Interviewer: The target is 2-dehydro-3-deoxy-phosphogluconate aldolase: MGKQLTPNFYHDRVCLNVLAGSHQNAKDIYQAAETYVVVGVLSKNYADLNSAIEDMAKYADEIDNALSVGLGAGDPNQSNMVSQIAKVIQPQHVNQVFTGAATSRALLGQEQTIVNALISPTGEVGKVKISTGPLSSNYPDAIVPVETAIAMLKDMGASSVKFFNMAGLKYREEYQVVAEACANCDFYLEPTGGIDLDNYTEILKIALTAGVKKIIPHIYSSIIDKTTGNTRPEDVKKLLEMTKQCL

The starting nanobody, numbered sequentially, is: DVQLVESGGGLVQPGGSLRLSCAASGFTFSIADMGWFRQAPGKEREFIGAINGKSGLTWYAYSEKGRFTISRDNSKNTLYLQMNSLRPEDTAVYYCAAGHQVEGMEGDFDYWGQGTLVTVSS

This is the structural model for those sequences.
Amino acid sequence: MGKQLTPNFYHDRVCLNVLAGSHQNAKDIYQAAETYVVVGVLSKNYADLNSAIEDMAKYADEIDNALSVGLGAGDPNQSNMVSQIAKVIQPQHVNQVFTGAATSRALLGQEQTIVNALISPTGEVGKVKISTGPLSSNYPDAIVPVETAIAMLKDMGASSVKFFNMAGLKYREEYQVVAEACANCDFYLEPTGGIDLDNYTEILKIALTAGVKKIIPHIYSSIIDKTTGNTRPEDVKKLLEMTKQCL
Amino acid sequence: DVQLVESGGGLVQPGGSLRLSCAASGFTFSIADMGWFRQAPGKEREFIGAINGKSGLTWYAYSEKGRFTISRDNSKNTLYLQMNSLRPEDTAVYYCAAGHQVEGMEGDFDYWGQGTLVTVSS
């Protein structure tokens, strides 16, 4: 097996996650990021599993397996589909709801793929919401201390916290404590939601200063060309340059 | 220029139904994700639900599950919101929104309509 299962981190610390609008866009993103990227493709864009697998296999071939399989809007109803795609595709990165992390890890059958599990801000520093699954998302919030959430994710075989939705820096103090918890627990962090060219450096520096060893900043809508639906490769280059300046 | 124009708002009795429309122009409707939001007086704007452009899959805010249905007609560049079993707390200005590859947040939507008022009162 010659596929690269581990994302390529710039200086062993930072790997971008950005969304592909098309197959050519994925190739342009991969080149623009100098390979320090996982490229998102969302399961919700496909009507069925077979069409998702066929198309995502092509994506994976085009970008040296630097594929991030995503749910789309943290949609808990995509949880099983993402796990089934991951089983077949064996991507570098998988986005999953909290309750789906163990299933994704089990179906991957290997420890190299990053399983990125969703937890959310609550308005209370040091506490996170974990009720993100297909059934549990319809119940009152399950709120736990962030260190407890990370321990549960480690038990499930997850690699990374997807902290969503940050709304940029709206929850700055919560985000800082989540980053510190990830660093203290030797866990990865994917800050997600509302990240743009104006706030990227501050969001990244908070995670770096907290001591997080692997950071995957997730930047989607703010860098997408509104007429084509493609991520702008020039903005990917800017994000990489800003990353280099922080390290 | 992108335009989103909501219509179909009005006065309706509790327990009633109402169908809102959003006419879209100025972008490729068939690949855009579309969503509905509402804002009650004195409250923050809240997400109702969205529909994916490519697949047509829908998702909804927890509070609105089961009473509201989002659909689209790509041949007419029109988004719909069917609201059933209306309650006084559904009284709000309802907004149509458009974006690409939205993740379900207000900031994911690039374009917004002017809103249409729905009043649920006996």
């Amino acid at each position: 097996m010659g596929k690269q299962l581990t994302p390529n981190f710039y200086h062993d610390r930072v790997c971008l996650n950005v969304l592909a609008g098309s197959h050519q866009n994925a190739k342009d993103i991969y080149q623009a990021a100098e390979t320090y990227v996982v490229v998102g493709v969302l399961s919700k864009n496909y009507a069925d599993l077979n069409s998702a697998i066929e198309d995502m296999a092509k994506y994976a071939d085009e970008i040296d397996n630097a594929l991030s399989v995503g749910l789309g809007a943290g949609d808990p109803n995509q949880s099983n589909m993402v796990s089934q795609i991951a089983k077949v595709i064996q991507p570098q990165h998988v986005n999953q709801v909290f309750t789906g992390a163990a299933t994704s890890r089990a179906l991957l059958g290997q420890e190299q793929t990053i399983v990125n599990a969703l937890i959310s801000p609550t308005g209370e520093v040091g506490k996170v919401k974990i009720s993100t699954g297909p059934l549990s998302s319809n119940y009152p919030d399950a709120i736990v201390p962030v260190e407890t959430a990370i321990a549960m994710l480690k038990d499930m075989g997850a690699s990374s916290v997807k902290f969503f939705n940050m709304a940029g820096l709206k929850y700055r103090e919560e985000y800082q404590v989540v980053a510190e918890a990830c660093a203290n627990c030797d866990f990865y962090l994917e800050p997600t939601g509302g990240i743009d060219l104006d706030n990227y450096t501050e969001i990244l520096k908070i995670a770096l200063t907290a001591g997080v060893k692997k950071i995957i900043p997730h930047i989607y809508s703010s860098i997408i060309d509104k007429t084509t639906g493609n991520t702008r490769p020039e903005d990917v280059k800017k994000l990489l340059e800003m990353t280099k300046q922080c390290l | 220029d992108v335009q989103l124009v909501e219509s179909g708002g009005g006065l309706v009795q509790p327990g009633g139904s109402l169908r809102l429309s959003c006419a879209a122009s100025g972008f490729t409707f068939s690949i855009a994700d579309m969503g509905w939001f509402r804002q009650a007086p004195g409250k923050e704007r809240e997400f109702i639900g969205a529909i994916n452009g490519k697949s047509g899959l829908t998702w909804y805010a927890y509070s609105e599950k089961g009473r509201f249905t989002i659909s689209r007609d790509n041949s007419k560049n029109t988004l719909y919101l069917q609201m059933n079993s209306l309650r006084p707390e559904d009284t709000a200005v309802y907004y149509c929104a458009a974006g690409h590859q939205v993740e379900g947040m207000e900031g994911d939507f690039d374009y917004w309509g002017q809103g249409t008022l729905v009043t649920v009162s006996s």

Designer: All structures and binding effects here are computed predictions, not experimental measurements.

Interviewer: Is the K54M, V102W, E103F, G104W mutant a better binder than the starting design, our reference?

Designer: No, it's predicted to be far poorer. In the reference, V102's backbone hydrogen-bonds to target K44, and E103 to target H218, while K54 and G104 only graze the surface. The mutant has no reliable pose. Three consecutive aromatics may crowd CDR3, but no single substitution can be blamed.

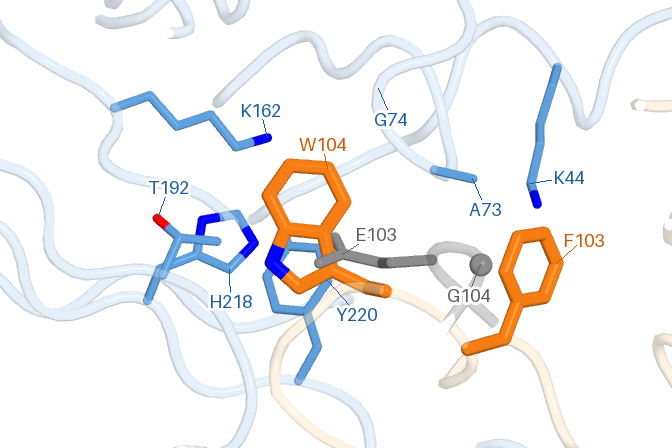
E103F and G104W overlaid on the reference pose near target K44, A73 and H218, with old side chains gray, new ones orange and target residues blue. Each close-up shows one of several predicted models, with close polar atoms joined by dashes; the discussion ignores those that don't recur across predictions.

Interviewer: Does combining N52D, S55Q, E103Y and D110Q help or hurt?

Designer: It hurts predicted binding badly. The original residues hydrogen-bond to target N45, the K44 backbone and H218, and form a salt bridge with K226. Changing so many polar partners may be too disruptive, though the new contacts are uncertain.

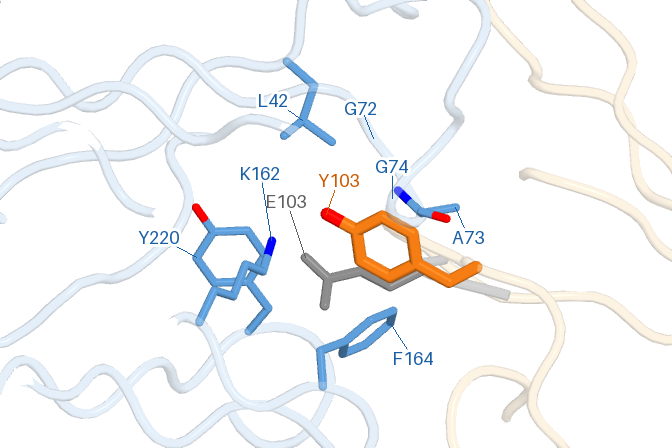
E103Y overlaid on the reference pose near target K162, F164 and Y220.

Interviewer: If we introduce N52I, E103K, G107S and D108F, should we expect improvement?

Designer: No, expect a steep decline, with no dependable pose. Binder G107 and D108 have no steady contacts to lose. However, isoleucine cannot reproduce N52's hydrogen bond to target N45, and E103K reverses the charge beside target H218.

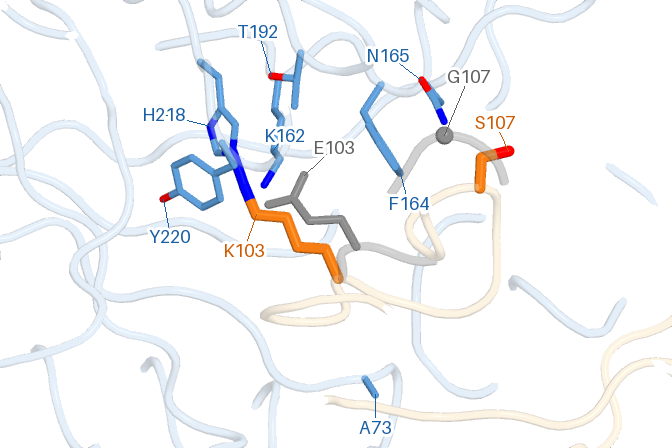
E103K and G107S with target K162, F164 and H218.

Interviewer: Is the Q101L, E103R, G104V, D110E version better than the reference?

Designer: No, it's predicted to be poorer, and its placement is unclear. Leucine lacks the amide with which Q101 bonds to target N45, and position 103 again turns positive. Either could contribute.

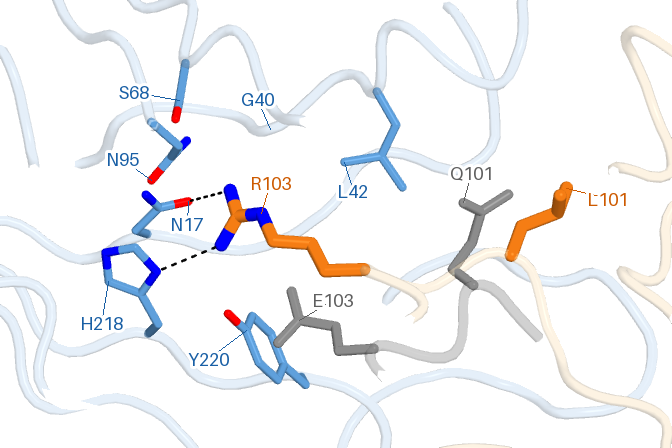
E103R and Q101L with target L42, H218 and Y220.

Interviewer: Do I31L, S55T, G104I and D110S help or hurt?

Designer: Neither, in the prediction. L31 settles against target T228, and I104 against target L118 and F164. T55 lies against target N45 and Y46 but loses serine's bond to the K44 backbone, and S110 gives up the salt bridge to target K226. Added packing may offset the polar losses.

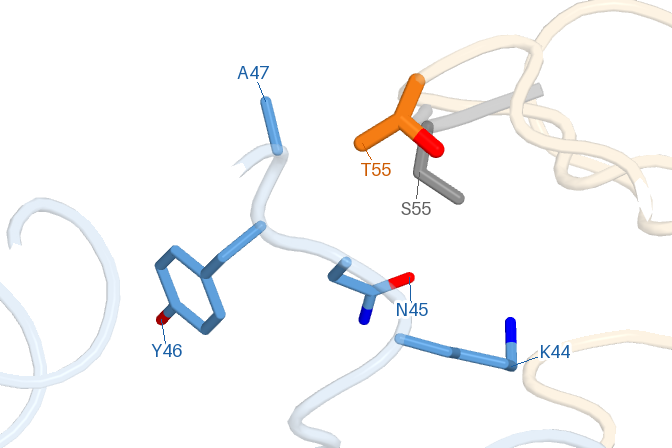
S55T with target K44, N45, Y46 and A47.

Interviewer: Should we expect a gain from N52D, S55A, L57I and D108Y?

Designer: No, expect a large decline. Binder N52, S55 and L57 normally hold target K44 and N45, and alanine removes serine's hydrogen-bonding hydroxyl. That CDR2 patch may be disturbed, but there is no trustworthy pose to confirm it.

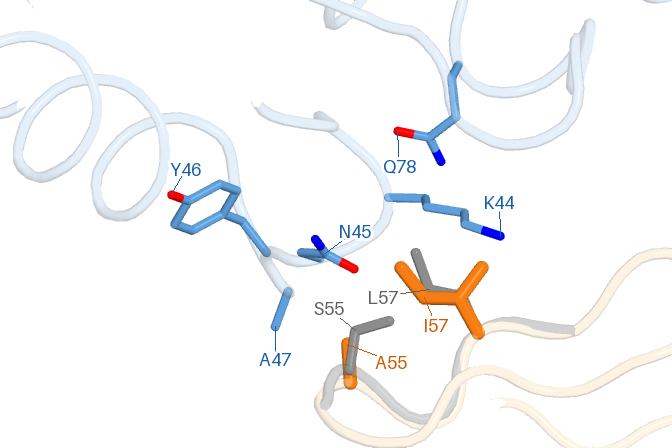
L57I and S55A overlaid on the reference pose near target K44, N45 and Q78.

Interviewer: Is the D33N, N52L, S55A, G104Y mutant a better binder?

Designer: No, it's modelled as much poorer, without a settled pose. It removes the charge that pairs with target K44 and the groups that hydrogen-bond to that lysine's backbone and to target N45. It also puts a bulky ring where glycine skims target A73.

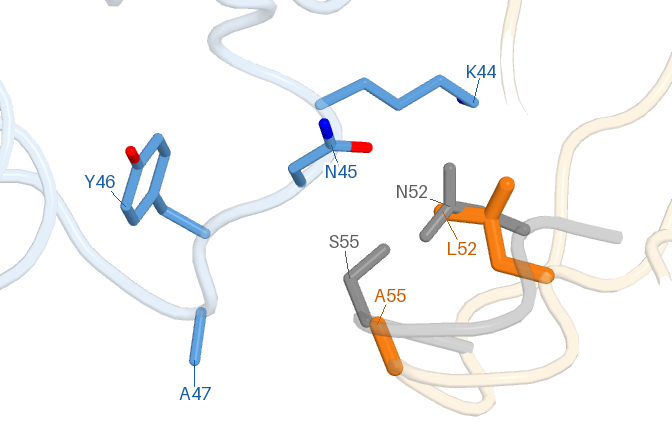
S55A and N52L with target K44, N45 and Y46.

Interviewer: Does Q101M alone help or hurt?

Designer: Neither, as computed. Glutamine rests on target L19 and bonds to N45, whereas methionine only brushes L42 and A73. The pose shifts, and binder W59 leaves target A73. Binder V102 seems to compensate, packing against target L19 and L42 and moving its backbone hydrogen bond from K44 to A73.

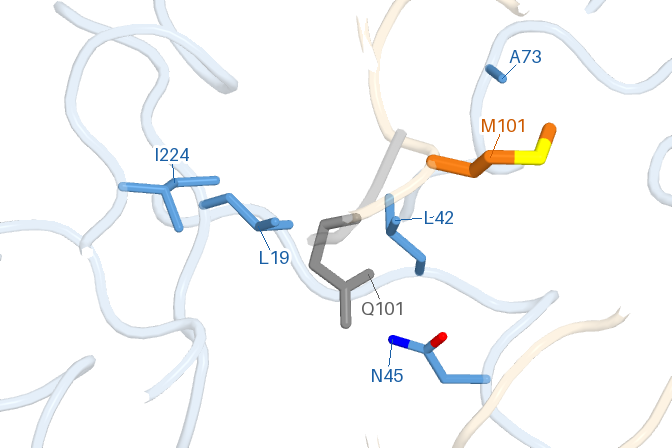
Q101M with target L19, L42, N45 and A73.

Interviewer: If we introduce just S55G, should the binder improve?

Designer: No, expect a sharp decline, with no clear pose. Serine hydrogen-bonds to the target's K44 backbone and nestles against N45. Glycine removes the side chain and adds flexibility, so lost contact, a looser CDR2 or both may be responsible.

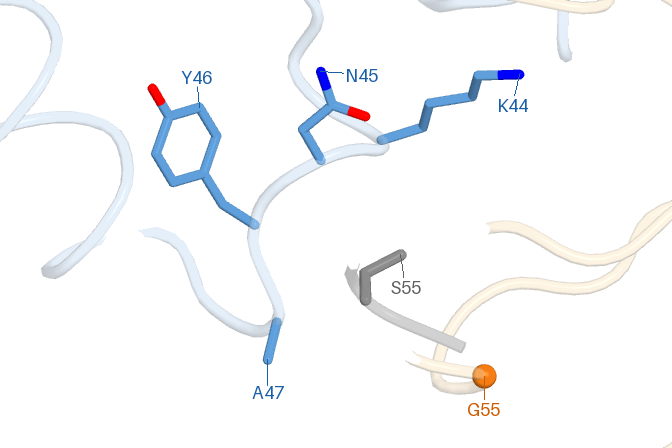
S55G overlaid on the reference pose near target K44 and N45.

Interviewer: Is the L57D, H100P, E103R, D110K version better than the reference?

Designer: No, it's predicted to be far poorer and cannot be placed reliably. L57 normally leans on target K44, H100 and D110 hold target K226, and E103 bonds to target H218. Lysine at 110 could repel K226, and proline could distort CDR3, but the effects can't be separated.

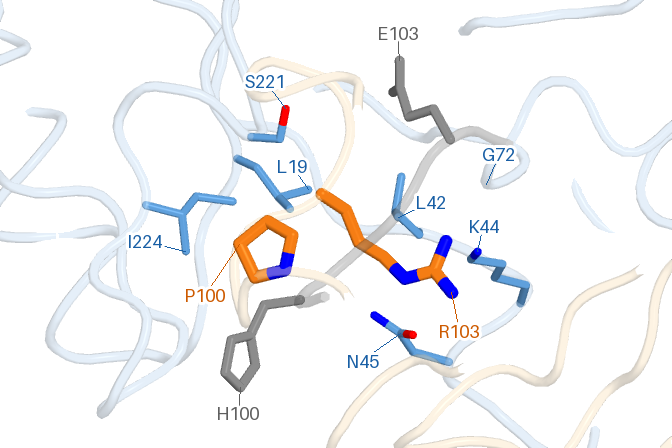
E103R and H100P overlaid on the reference pose near target L42, K44 and I224.

Interviewer: Do N52Y, H100W, M105Q and D110Y help or hurt?

Designer: Neither, by prediction. Y52 trades a hydrogen bond to target N45 for packing on K44, which loses its bond to binder V102. W100 and Y110 still touch target K226, without the former hydrogen bond and salt bridge. New bonds from Q105 to target N165 and from Y110 to the target's S221 backbone may balance this.

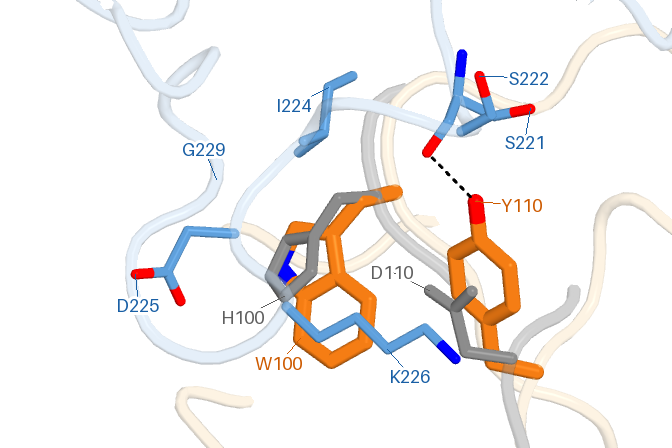
H100W and D110Y with target S221, I224 and K226.

Interviewer: Should we expect improvement from I31L, K54L, M105I and Y111W?

Designer: No, expect no meaningful change. L54 sits against target N45, and W111 meets target K226 as tyrosine does. L31 finds no steady partner and I105 only skims target F164, so these hydrophobic side chains seem to add little.

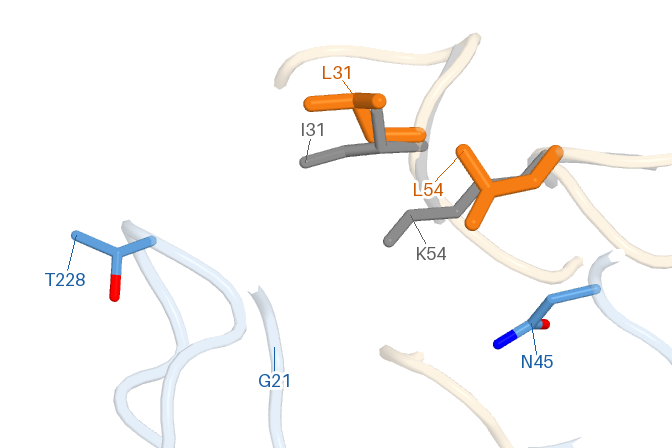
I31L and K54L with target G21, N45 and T228.

Interviewer: Is the H100F mutant a better binder than the reference?

Designer: Yes, it's predicted to be far better, and it becomes the reference. Phenylalanine gives up histidine's hydrogen bond to the target's K226 backbone, keeps the packing on K226 and G229, and adds T228. Binder M105 also reaches target D75, although D33 and V102 lose their bonds to target K44. A nonpolar ring of this size may fit the target loop better.

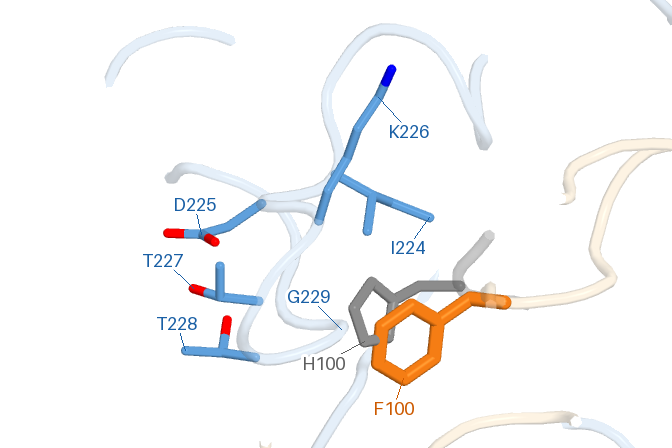
H100F with target I224, K226, T228 and G229.

Interviewer: On top of H100F, do I31V, N52D, G53A and M105P help or hurt?

Designer: They help predicted binding, and all four join the reference. D52 keeps the hydrogen bond to target N45 and adds packing and a salt bridge with K44, plausibly a better match for that lysine. V31 fits against target T228 and G229, where isoleucine only grazes T228. A53 has no steady contact, and P105 gives up methionine's packing on target A73 and D75.

The pose shifts too. Binder D33 regains its bridge to target K44, and T28 engages the target's K226 backbone and T227. Meanwhile, L57 leaves target K44, F100 leaves target G229, and D110 loses its salt bridge. The credit belongs to the set, especially as N52D also appears in two much poorer mutants.

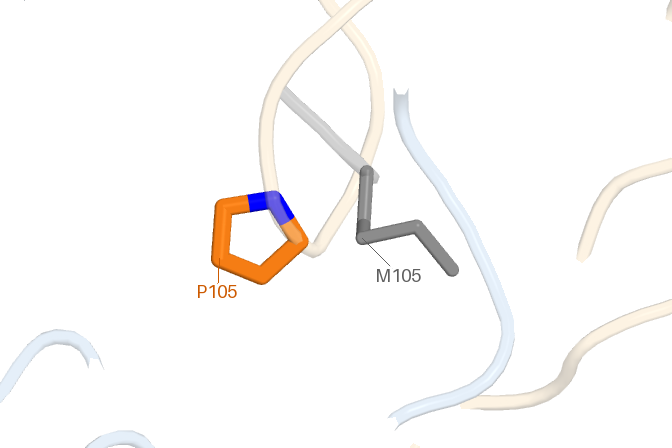
M105P, with the previous binder overlaid on the new pose and no target residue close enough to draw.

Interviewer: If we add T28Q, D33E, S55M and F100W, should we expect improvement?

Designer: No, expect a large decline. E33 keeps the bridge to target K44, and W100 keeps the packing on target I224 and K226. But Q28 loses the hydrogen bonds to target K226 and T227, and M55 abandons target K44, N45 and Y46 for A47. Binder V31 and D52 also lose packing. The longer side chains may not fit these close contacts.

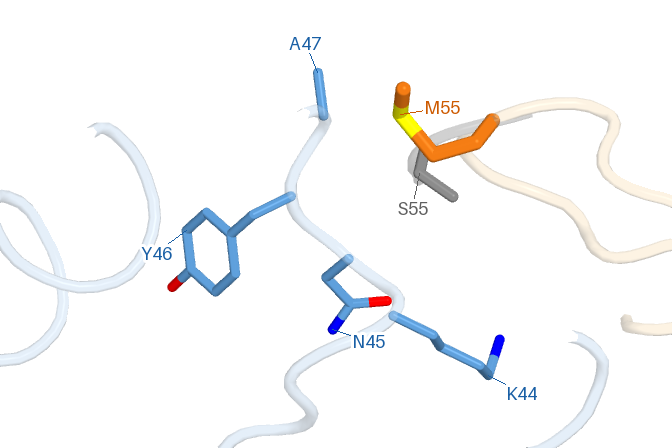
S55M with target K44, N45, Y46 and A47.

Interviewer: Is the V31S, K54Q, F100R, G104T version better than the reference?

Designer: No, it's predicted to be poorer. S31 and R100 lose the packing on the target loop from I224 to G229, and binder T28 lets go as the pose shifts. Q54 stays against target N45 but loses lysine's bond to the G21 backbone. New contacts, including T104 with target F164 and W59 with target D75 and P76, apparently don't compensate.

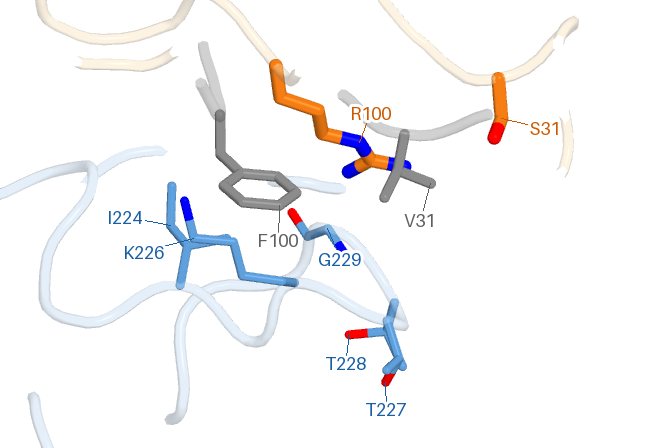
F100R and V31S with target I224, K226, T228 and G229.

Interviewer: Which design is best overall?

Designer: The one carrying I31V, N52D, G53A, H100F and M105P, predicted to bind far better than the start, with a confidently modelled interface: DVQLVESGGGLVQPGGSLRLSCAASGFTFSVADMGWFRQAPGKEREFIGAIDAKSGLTWYAYSEKGRFTISRDNSKNTLYLQMNSLRPEDTAVYYCAAGFQVEGPEGDFDYWGQGTLVTVSS

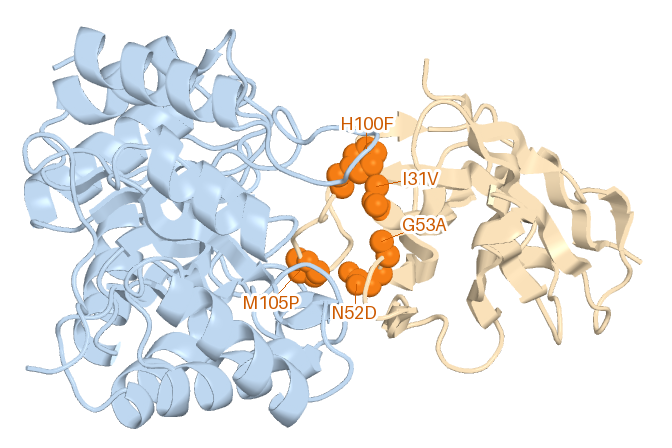
The final complex, with the target pale blue, the binder pale orange and side chains that differ from the start as orange spheres.

Interviewer: What does this target want from a binder?

Designer: Against the target loop from I224 to G229, the predictions favor phenylalanine at binder position 100, the only gain traced to a single substitution. Beside it, V31 supplies compact nonpolar packing and T28 bonds to the target backbone.

Around target K44 and N45, they favor aspartates at binder positions 33 and 52 and a small hydroxyl-bearing residue at 55, with threonine tolerated in one combination. Binder Q101 bonds here too, though methionine is about as good in the starting design.

They also favor keeping binder E103, which in the final design pairs with target K162 and hydrogen-bonds to H218. Every mutant with an aromatic or positive residue there fares worse, although always alongside other substitutions. The predictions likewise argue against glycine at 55 and, less directly, against long side chains there or polar replacements for V31 and F100 together.